# Designing a minibinder against the sugar fermentation stimulation protein of Enterobacterales

Target sequence: MTKEAILNESISELSGYSSLKSEVKYGAERSRIDFMLQADSRPDCYIEVKSVTLAENEQGYFPDAVTERGQKHLRELMSVAAEGQRAVIFFAVLHSAITRFSPARHIDEKYAQLLSEAQQRGVEILAYKAEISAEGMALKKSLPVTL

Starting binder: QRRSIDELFDEILRTPDRERRNELYAELYRAIAEADGIDPEIRRRLRRMAEEDGGEESLGKWFLSFILDPGENKRFREILAAFLRKYDRAARNQ

Modelled complex:
């Protein structure tokens, strides 16, 4: 099985990279990014992943409780973007009924404010719905994000 | 002492308390790390996540890992897919 043929097929925004690293330490606070994508002549792409598990009327929400750790991750991603690297927060939607994503302002107002600020500072926000069946796992497509 | 991986799936899905559910996810990741057929690198990552970053949040990390690099650790991928199928079914029934 070839890495190139599979690595970039499902997520167009994350295509064009030649290496993937997981749990990479960065920053002075001993932080660990979930994934880093690298390619010659491109900025490194730092990716934090959040699992979207709260659903209300087909609307997916994150977080499901106040998350100071999640707030810290957004600030760290803004620092990555400020340094000229690519910063991405990726919302993995594991619930088949969810058709759209928003931060859960009604649960963690600060998180929602920070997510909007992060976008303004160049952090990319992606939300993708997983397709999980008896035949395996695959991505369907991106979901609309409303901040 | 040791619940099977399948028993942990079911207990997680019927546990409403977030703190207790996260403890069960940590147990799950440790149980998978000790299963036959798990690559040493995946085993190490599972053990670290059980101690540091465990819980429901880590499901998305594993899902994206297999989308970005699907050819590695077939055994773990199969286990995760089985859990996520149950997860989705339970969520739709609520």
């Amino acid at each position: 099985m070839t890495k190139e043929a599979i690595l970039n097929e499902s997520i167009s925004e994350l295509s064009g990279y030649s290496s993937l690293k997981s749990e990479v330490k960065y920053g002075a606070e001993r932080s660990r990014i979930d994934f880093m994508l690298q390619a010659d002549s491109r900025p490194d792409c730092y990716i934090e992943v959040k699992s979207v598990t709260l659903a209300e009327n087909e609307q997916g929400y994150f977080p499901d409780a106040v998350t100071e750790r999640g707030q810290k991750h957004l600030r760290e991603l803004m620092s990555v973007a400020a340094e000229g690297q690519r910063a991405v927060i990726f919302f993995a939607v594991l619930h088949s009924a969810i058709t759209r994503f928003s931060p859960a302002r009604h649960i963690d107002e600060k998180y929602a404010q920070l997510l909007s600020e992060a976008q303004q500072r160049g952090v990319e926000i992606l939300a993708y719905k997983a397709e999980i069946s008896a035949e395996g796992m695959a991505l369907k497509k991106s979901l609309p994000v409303t901040l | 002492q040791r619940r099977s991986i399948d028993e942990l799936f079911d207990e997680i899905l019927r546990t409403p308390d977030r703190e207790r559910r996260n403890e069960l996810y940590a147990e799950l990741y440790r149980a998978i790390a000790e299963a036959d057929g798990i690559d040493p690198e995946i085993r190490r990552r599972l053990r670290r996540m059980a101690e540091e970053d465990g819980g429901e949040e880590s499901l998305g990390k594993w899902f994206l890992s297999f989308i970005l690099d699907p050819g590695e650790n077939k055994r773990f991928r199969e286990i995760l897919a089985a859990f996520l199928r149950k997860y989705d079914r339970a969520a739709r029934n609520q």

All structures and binding outcomes here are computed predictions, not measurements.

## Variant 1: p.Ile67Lys/p.Asp88Gln

In the starting binder, the first parent, Ile67 packs against the target's Ile11, Ala138 and Leu139, while Asp88 hydrogen-bonds to target Ser96. What happens with lysine at 67 and glutamine at 88?

Result: The variant ranks worse and is dropped. Lys67 reaches only target Ser10 and Ile11, and Gln88 trades the Ser96 hydrogen bonds for one to the target's Leu94 backbone. Either the charge in a nonpolar patch or the lost bonds could be responsible.

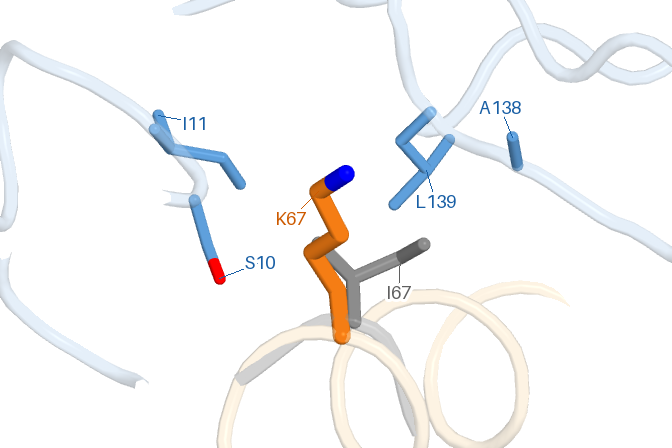
The p.Ile67Lys site with target Ser10, Ile11, Ala138 and Leu139, showing the old side chain in gray, the new in orange and the target's residues in blue. In every panel, a dashed line is a polar contact in that particular model; the text follows the consensus of the predictions, so the two can differ.

## Variant 2: p.Ala91Leu

Ala91, on the binder's fifth helix, rests against target His95. How does the larger leucine fare?

Result: The modelled interface improves, and this variant becomes the parent. Leu91 keeps the His95 contact and also reaches target Thr53, probably covering surface that alanine's methyl group leaves open.

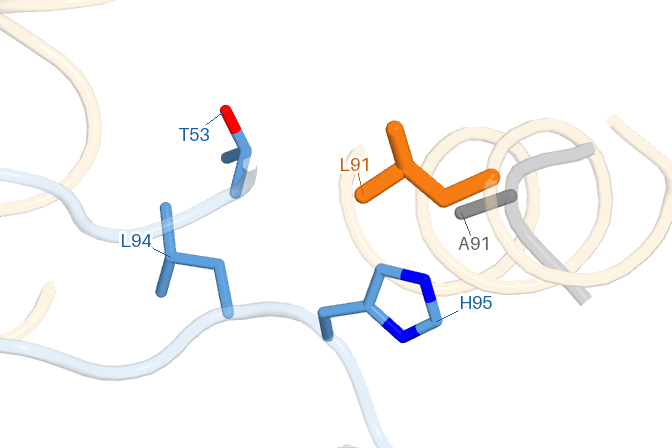
The p.Ala91Leu site with target Thr53, Leu94 and His95.

## Variant 3: p.Leu64Met/p.Ala81Pro

Leu64, in the binder's fourth helix, packs against target Phe35 and Phe90. Ala81, in the fifth, touches target Met137. What do methionine and proline do in their places?

Result: The pair is predicted to weaken binding, so the parent stays. Met64 adds target Val49 and Leu139 to its neighbours, and Pro81 still meets Met137. Proline lacks the amide hydrogen that a helix needs and may outweigh the added packing, though neither substitution is tested alone.

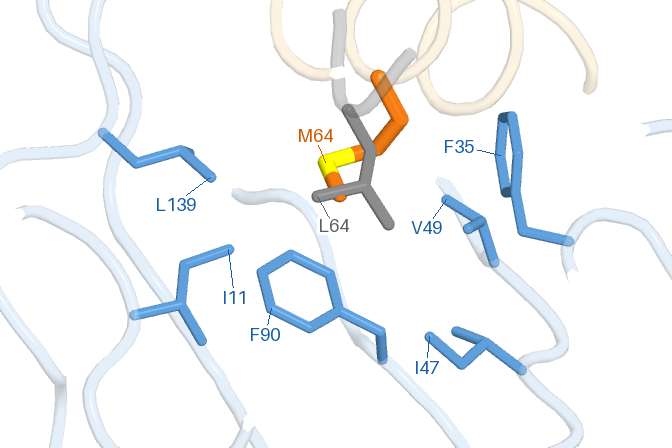
The p.Leu64Met site with target Phe35, Val49, Phe90 and Leu139.

## Variant 4: p.Arg48Tyr/p.Leu68Tyr

Binder Arg48 forms a salt bridge with target Glu23 but also lies near the like-charged target Arg32. Binder Leu68 packs against target Leu20. What follows when both become tyrosine?

Result: The modelled interface deteriorates sharply, and the variant is set aside. Tyr48 lies against Glu23 and Arg32 with no salt bridge, while Tyr68 touches Leu20 and target Lys3. The lost charge pair, the bulkier ring at 68, or both may be to blame.

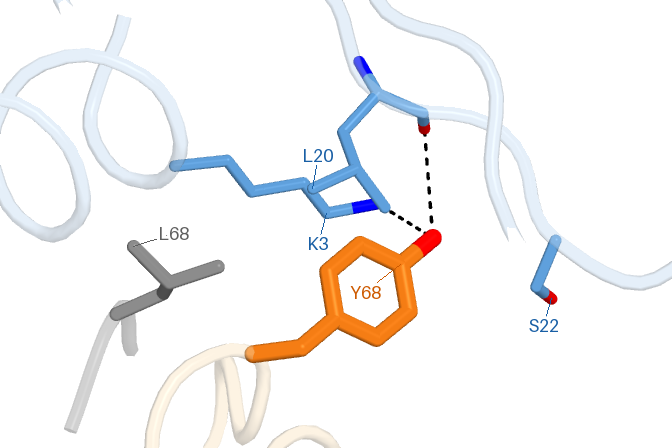
The p.Leu68Tyr site with target Lys3, Leu20 and Ser22, the old binder laid onto the new pose.

## Variant 5: p.Glu52Gln

Glu52, in the binder's third helix, makes a salt bridge with target Arg32. What is the effect of a neutral amide of similar size?

Result: The ranking is essentially unchanged, and the parent is retained. Gln52 has no lasting contact with the target. The bridge evidently contributes little, perhaps because water competes well for these charges.

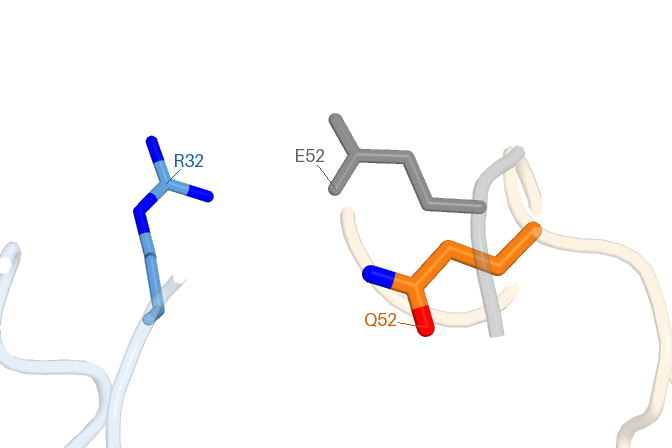
The p.Glu52Gln site with target Arg32.

## Variant 6: p.Ile67Met/p.Glu72His

Binder Ile67 sits against target Ile11, Ala138 and Leu139, whereas Glu72, in a binder loop, has no steady partner on the target. How do methionine and histidine compare?

Result: Predicted binding stays about level, so neither is adopted. Met67 exchanges Ile11 for target Met137, and His72 also stays clear of the target. The patch around 67 seems to accept another nonpolar shape.

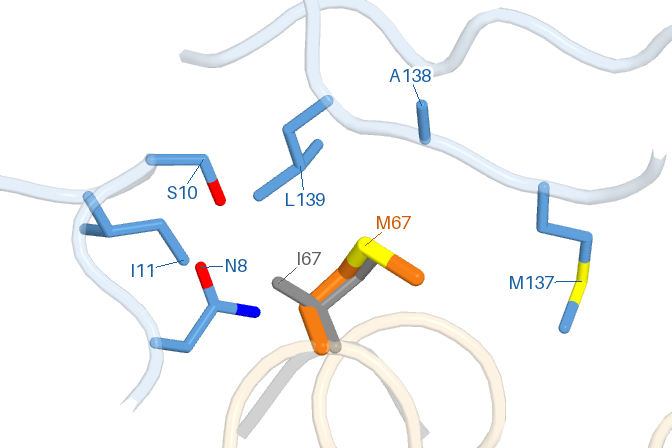
The p.Ile67Met site with target Ile11, Met137, Ala138 and Leu139.

## Variant 7: p.Leu59Met/p.Asp88Glu

Binder Leu59 only grazes target Ser51 and Leu94. Binder Asp88 hydrogen-bonds to both the side chain and backbone of target Ser96. What comes of methionine at 59 and glutamate at 88?

Result: The variant ranks far worse and is discarded. Met59 remains as peripheral as leucine. Glu88 keeps the side-chain bond to Ser96 but loses the backbone one, and binder Arg92 loses its own bond to that serine. Glutamate's extra methylene plausibly upsets this network, although methionine may share the blame.

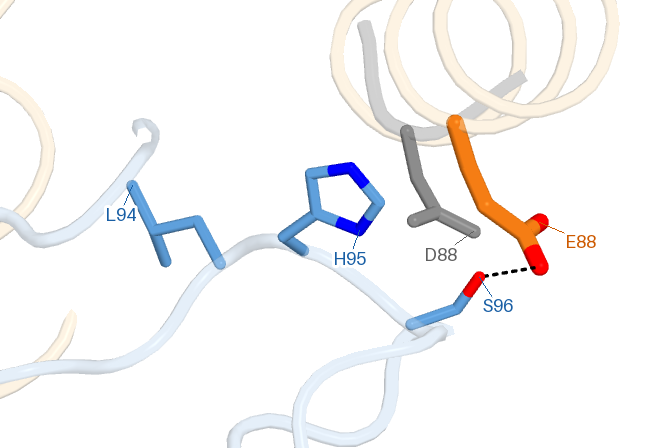
The p.Asp88Glu site with target Leu94, His95 and Ser96.

## Variant 8: p.Gly60Leu

Gly60, in the binder's fourth helix, hydrogen-bonds through its backbone to target Ser51. What does adding a leucine side chain do?

Result: It is expected to reduce affinity greatly, and glycine stays. Leu60 packs against Ser51 and target Leu94, but the backbone bonds to Ser51 from both position 60 and binder Glu57 disappear. Glycine probably lets the helix approach the target's strand more closely than leucine can.

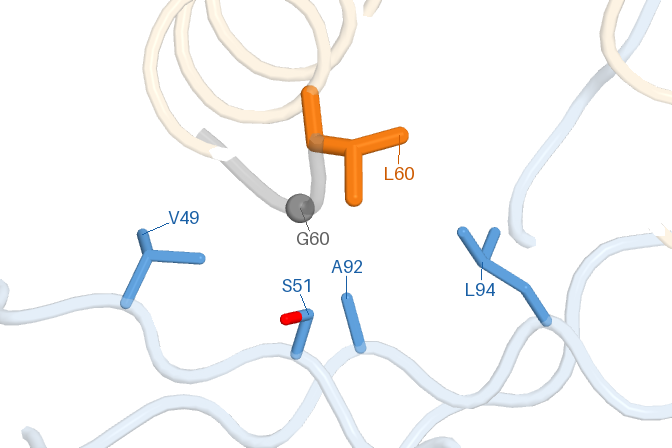
The p.Gly60Leu site with target Val49, Ser51, Ala92 and Leu94.

## Variant 9: p.Phe66Leu/p.Arg85Asn

Binder Phe66 leans on target Met137. Binder Arg85 packs against target Ile132 and Ser133 and hydrogen-bonds to the latter's backbone. What changes with the smaller leucine and asparagine?

Result: The variant ranks about the same, leaving the parent in place. Leu66 preserves the Met137 contact, while Asn85 merely brushes Ile132. Neither the aromatic ring nor arginine's hydrogen bond appears essential.

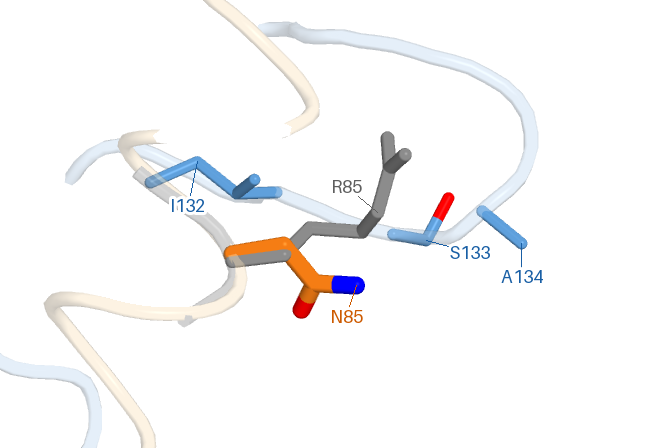
The p.Arg85Asn site with target Ile132, Ser133 and Ala134.

## Variant 10: p.Leu84Met/p.Leu91Ile

Along the binder's fifth helix, Leu84 touches target Ile132, and Leu91 spans target Thr53 and His95. How do methionine at 84 and isoleucine at 91 perform?

Result: The modelled interface deteriorates, so both leucines remain. Met84 gains target Leu94, but Ile91 no longer reaches Thr53. Giving up the contact gained with p.Ala91Leu is a plausible cause, though a cost from methionine cannot be excluded.

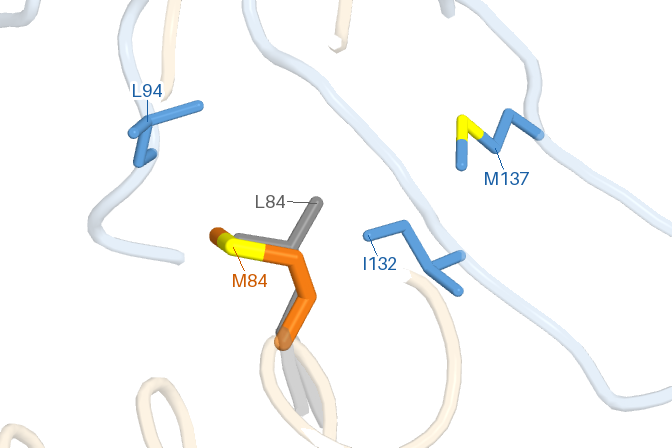
The p.Leu84Met site with target Leu94, Ile132 and Met137.

## Variant 11: p.Ile67Val/p.Asp69Gln

Binder Ile67 contacts target Ile11, Ala138 and Leu139, and the nearby binder loop residue Asp69 skims target Ala5 and Leu20. What do valine and glutamine bring?

Result: The modelled interface holds steady, and the parent is kept. Val67 retains Ile11 and Leu139 but loses Ala138, while Gln69 settles against Leu20. Position 67 again seems tolerant of a nonpolar replacement, unless the two changes offset each other.

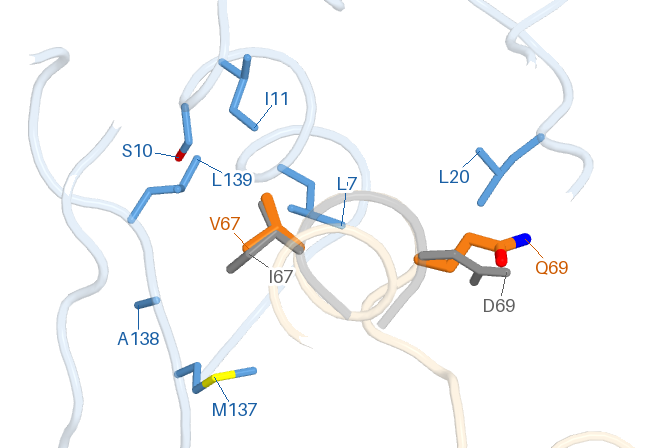
The p.Ile67Val/p.Asp69Gln sites with target Ile11, Leu20, Ala138 and Leu139.

## Variant 12: p.Phe63His/p.Ile67Pro

Binder Phe63 packs among target Ala130, Ile132, Met137 and Leu139. One helical turn along, Ile67 covers target Ile11, Ala138 and Leu139. What happens with histidine and proline, respectively?

Result: The pair is predicted to weaken binding severely and is not kept. The binder shifts on the target: His63 retains only Met137 and Leu139, and Pro67 leaves its patch to graze target Lys3 and Ile6. A polar ring in a hydrophobic site and a proline in the helix could each be disruptive.

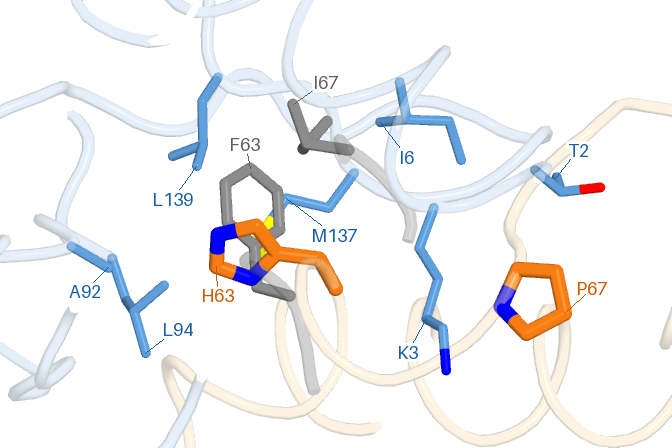
The p.Phe63His/p.Ile67Pro sites with target Lys3, Ile6, Met137 and Leu139.

## Variant 13: p.Asp69Asn/p.Arg85Ile

Binder Asp69 lightly touches target Ala5 and Leu20. Binder Arg85 lies against target Ile132 and Ser133, with a hydrogen bond to the Ser133 backbone. How do asparagine at 69 and isoleucine at 85 fare?

Result: Together they are expected to enhance affinity, and both pass into the new parent. Asn69 makes only glancing contacts, while Ile85 packs against Ile132 and Ser133 without the hydrogen bond. A compact nonpolar side chain may suit Ile132 better than arginine or asparagine does, but the credit cannot be separated from the change at 69.

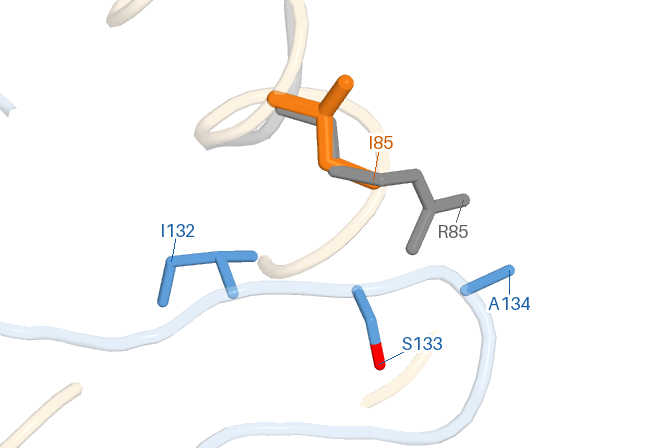
The p.Arg85Ile site with target Ile132, Ser133 and Ala134.

## Variant 14: p.Glu57Asp/p.Ser58Gly

Binder Glu57, early in the fourth helix, hydrogen-bonds through its backbone to target Ser51. Its neighbour Ser58 has no persistent target contact. What results from shortening both, to aspartate and glycine?

Result: The variant ranks better and takes over as parent. Asp57 keeps the existing bond, adds one to the Ser51 backbone and forms a salt bridge with target Lys50. The shorter acid appears well placed for both partners. Gly58 makes no steady contact, but it could help indirectly through backbone flexibility.

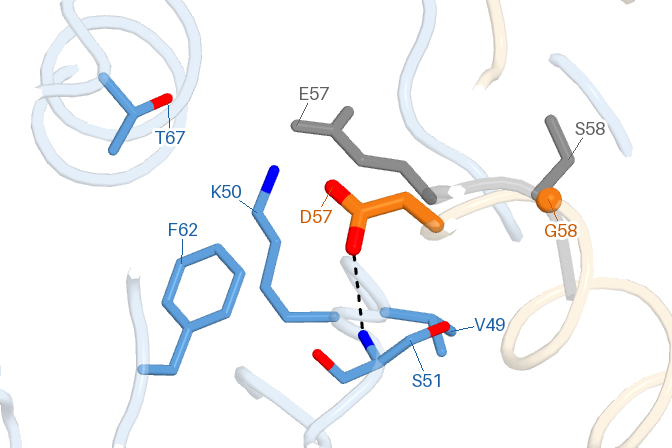
The p.Glu57Asp/p.Ser58Gly sites with target Val49, Lys50 and Ser51.

## Variant 15: p.Asn69Tyr

Asn69, in the binder's loop, just brushes target Ala5, Ile6 and Leu20. What does a tyrosine do here?

Result: The substitution is predicted to weaken binding, so asparagine stays. Tyr69 packs against target Lys3 and Ala5, while binder Phe63 loses target Ile132. The contacts give no clear explanation, since that loss also occurs in the neutral variant 9.

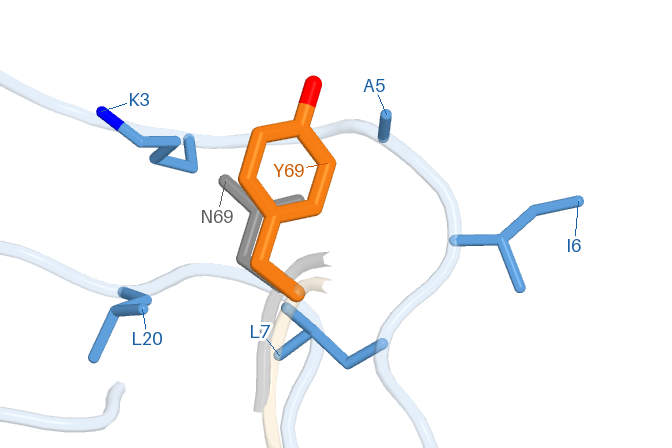
The p.Asn69Tyr site with target Lys3, Ala5, Ile6 and Leu20.

## Variant 16: p.Leu84Phe/p.Arg92Phe

Binder Leu84 packs against target Ile132, and binder Arg92 hydrogen-bonds to target Ser96. What is the outcome with phenylalanine at both positions?

Result: The modelled interface deteriorates markedly, and the parent stands. Phe84 adds target Leu94 and Met137, but Phe92 cannot supply the hydrogen bond and scarcely reaches Ser96. Farther away, binder Glu56 loses a hydrogen bond to target Thr53. Crowding at 84, the lost bond at 92, or both may be responsible.

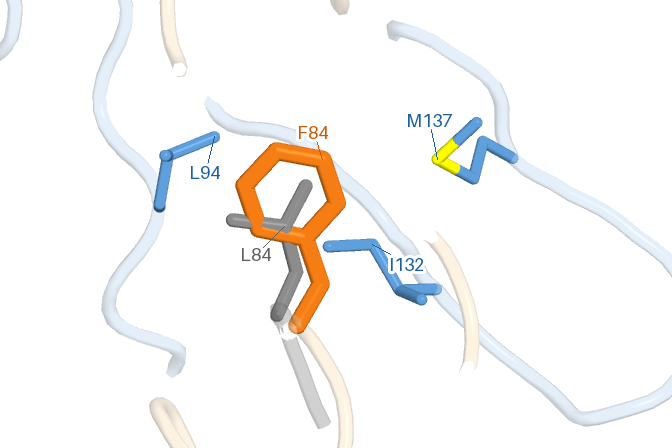
The p.Leu84Phe site with target Leu94, Ile132 and Met137.

## Variant 17: p.Asp88Tyr

Binder Asp88 rests against target Ser96, hydrogen-bonding to its side chain and backbone. How does tyrosine compare?

Result: The variant ranks far worse and is not carried forward. Tyr88 spreads over target Leu94, His95, Ser96 and Ile132 and bonds to the target's Ala130 backbone, yet the Ser96 hydrogen bonds from both 88 and binder Arg92 vanish. Broader packing apparently cannot replace them. This fits variants 1 and 7, where replacing Asp88 also costs the bond to the Ser96 backbone.

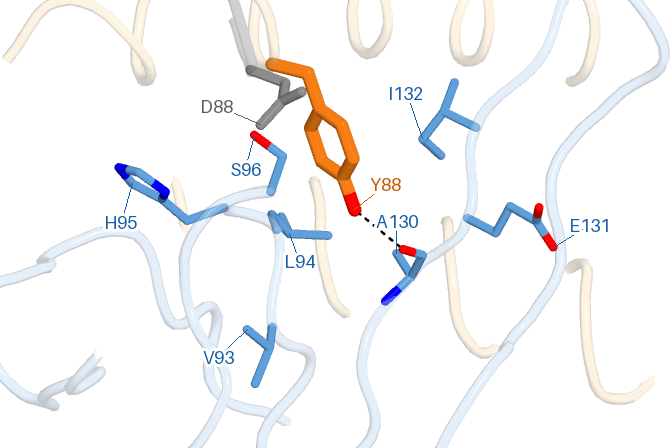
The p.Asp88Tyr site with target Leu94, His95, Ser96, Ala130 and Ile132.

## The final design

Variant 14 is the best overall, carrying p.Glu57Asp/p.Ser58Gly/p.Asp69Asn/p.Arg85Ile/p.Ala91Leu. It ranks far better than the starting binder, and its interface is predicted with confidence.

Final sequence: QRRSIDELFDEILRTPDRERRNELYAELYRAIAEADGIDPEIRRRLRRMAEEDGGEDGLGKWFLSFILNPGENKRFREILAAFLIKYDRALRNQ

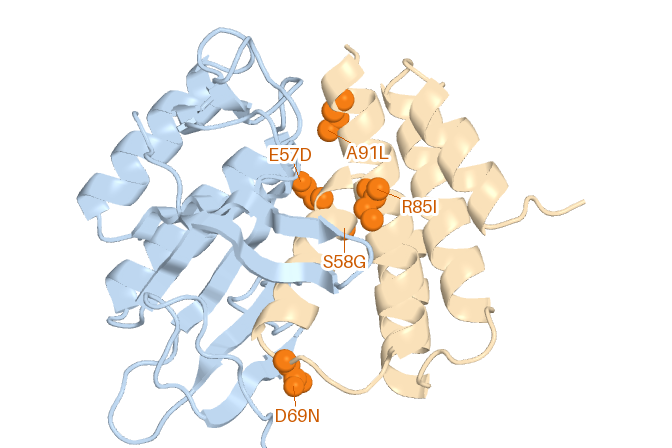
The whole final complex, with the target in pale blue, the binder in pale orange and side chains that differ from the start as orange spheres.

## What this target wants from a binder

The predictions favor a hydrophobic face on the binder's fourth helix. Phe63, Leu64, Ile67 and Leu68 cover a target surface that includes Ile11, Leu20, Phe35, Phe90 and Leu139. Position 67 appears to accept isoleucine, valine or methionine. On the fifth helix, the favored residues are medium-sized and nonpolar: Leu84 and Ile85 against target Ile132, and Leu91 across target Thr53 and His95.

The favored polar contacts depend on close fit. Binder Gly60 lets the backbone meet target Ser51, Asp57 engages target Lys50 and Ser51, and Asp88 and Arg92 bond to target Ser96. Binder Arg18, Arg48 and Lys61 pair with target Asp64, Glu23 and Asp34, respectively, though none is tested alone, and the bridge from binder Glu52 seems dispensable.

The predictions argue most directly against leucine at binder position 60 and tyrosine at 69 or 88. Paired substitutions also caution against prolines in the contact helices, charged or polar groups at 63 and 67, and longer side chains at 84 and 88. Extra packing is a poor trade in these models when it displaces the hydrogen bonds to target Ser51 or Ser96.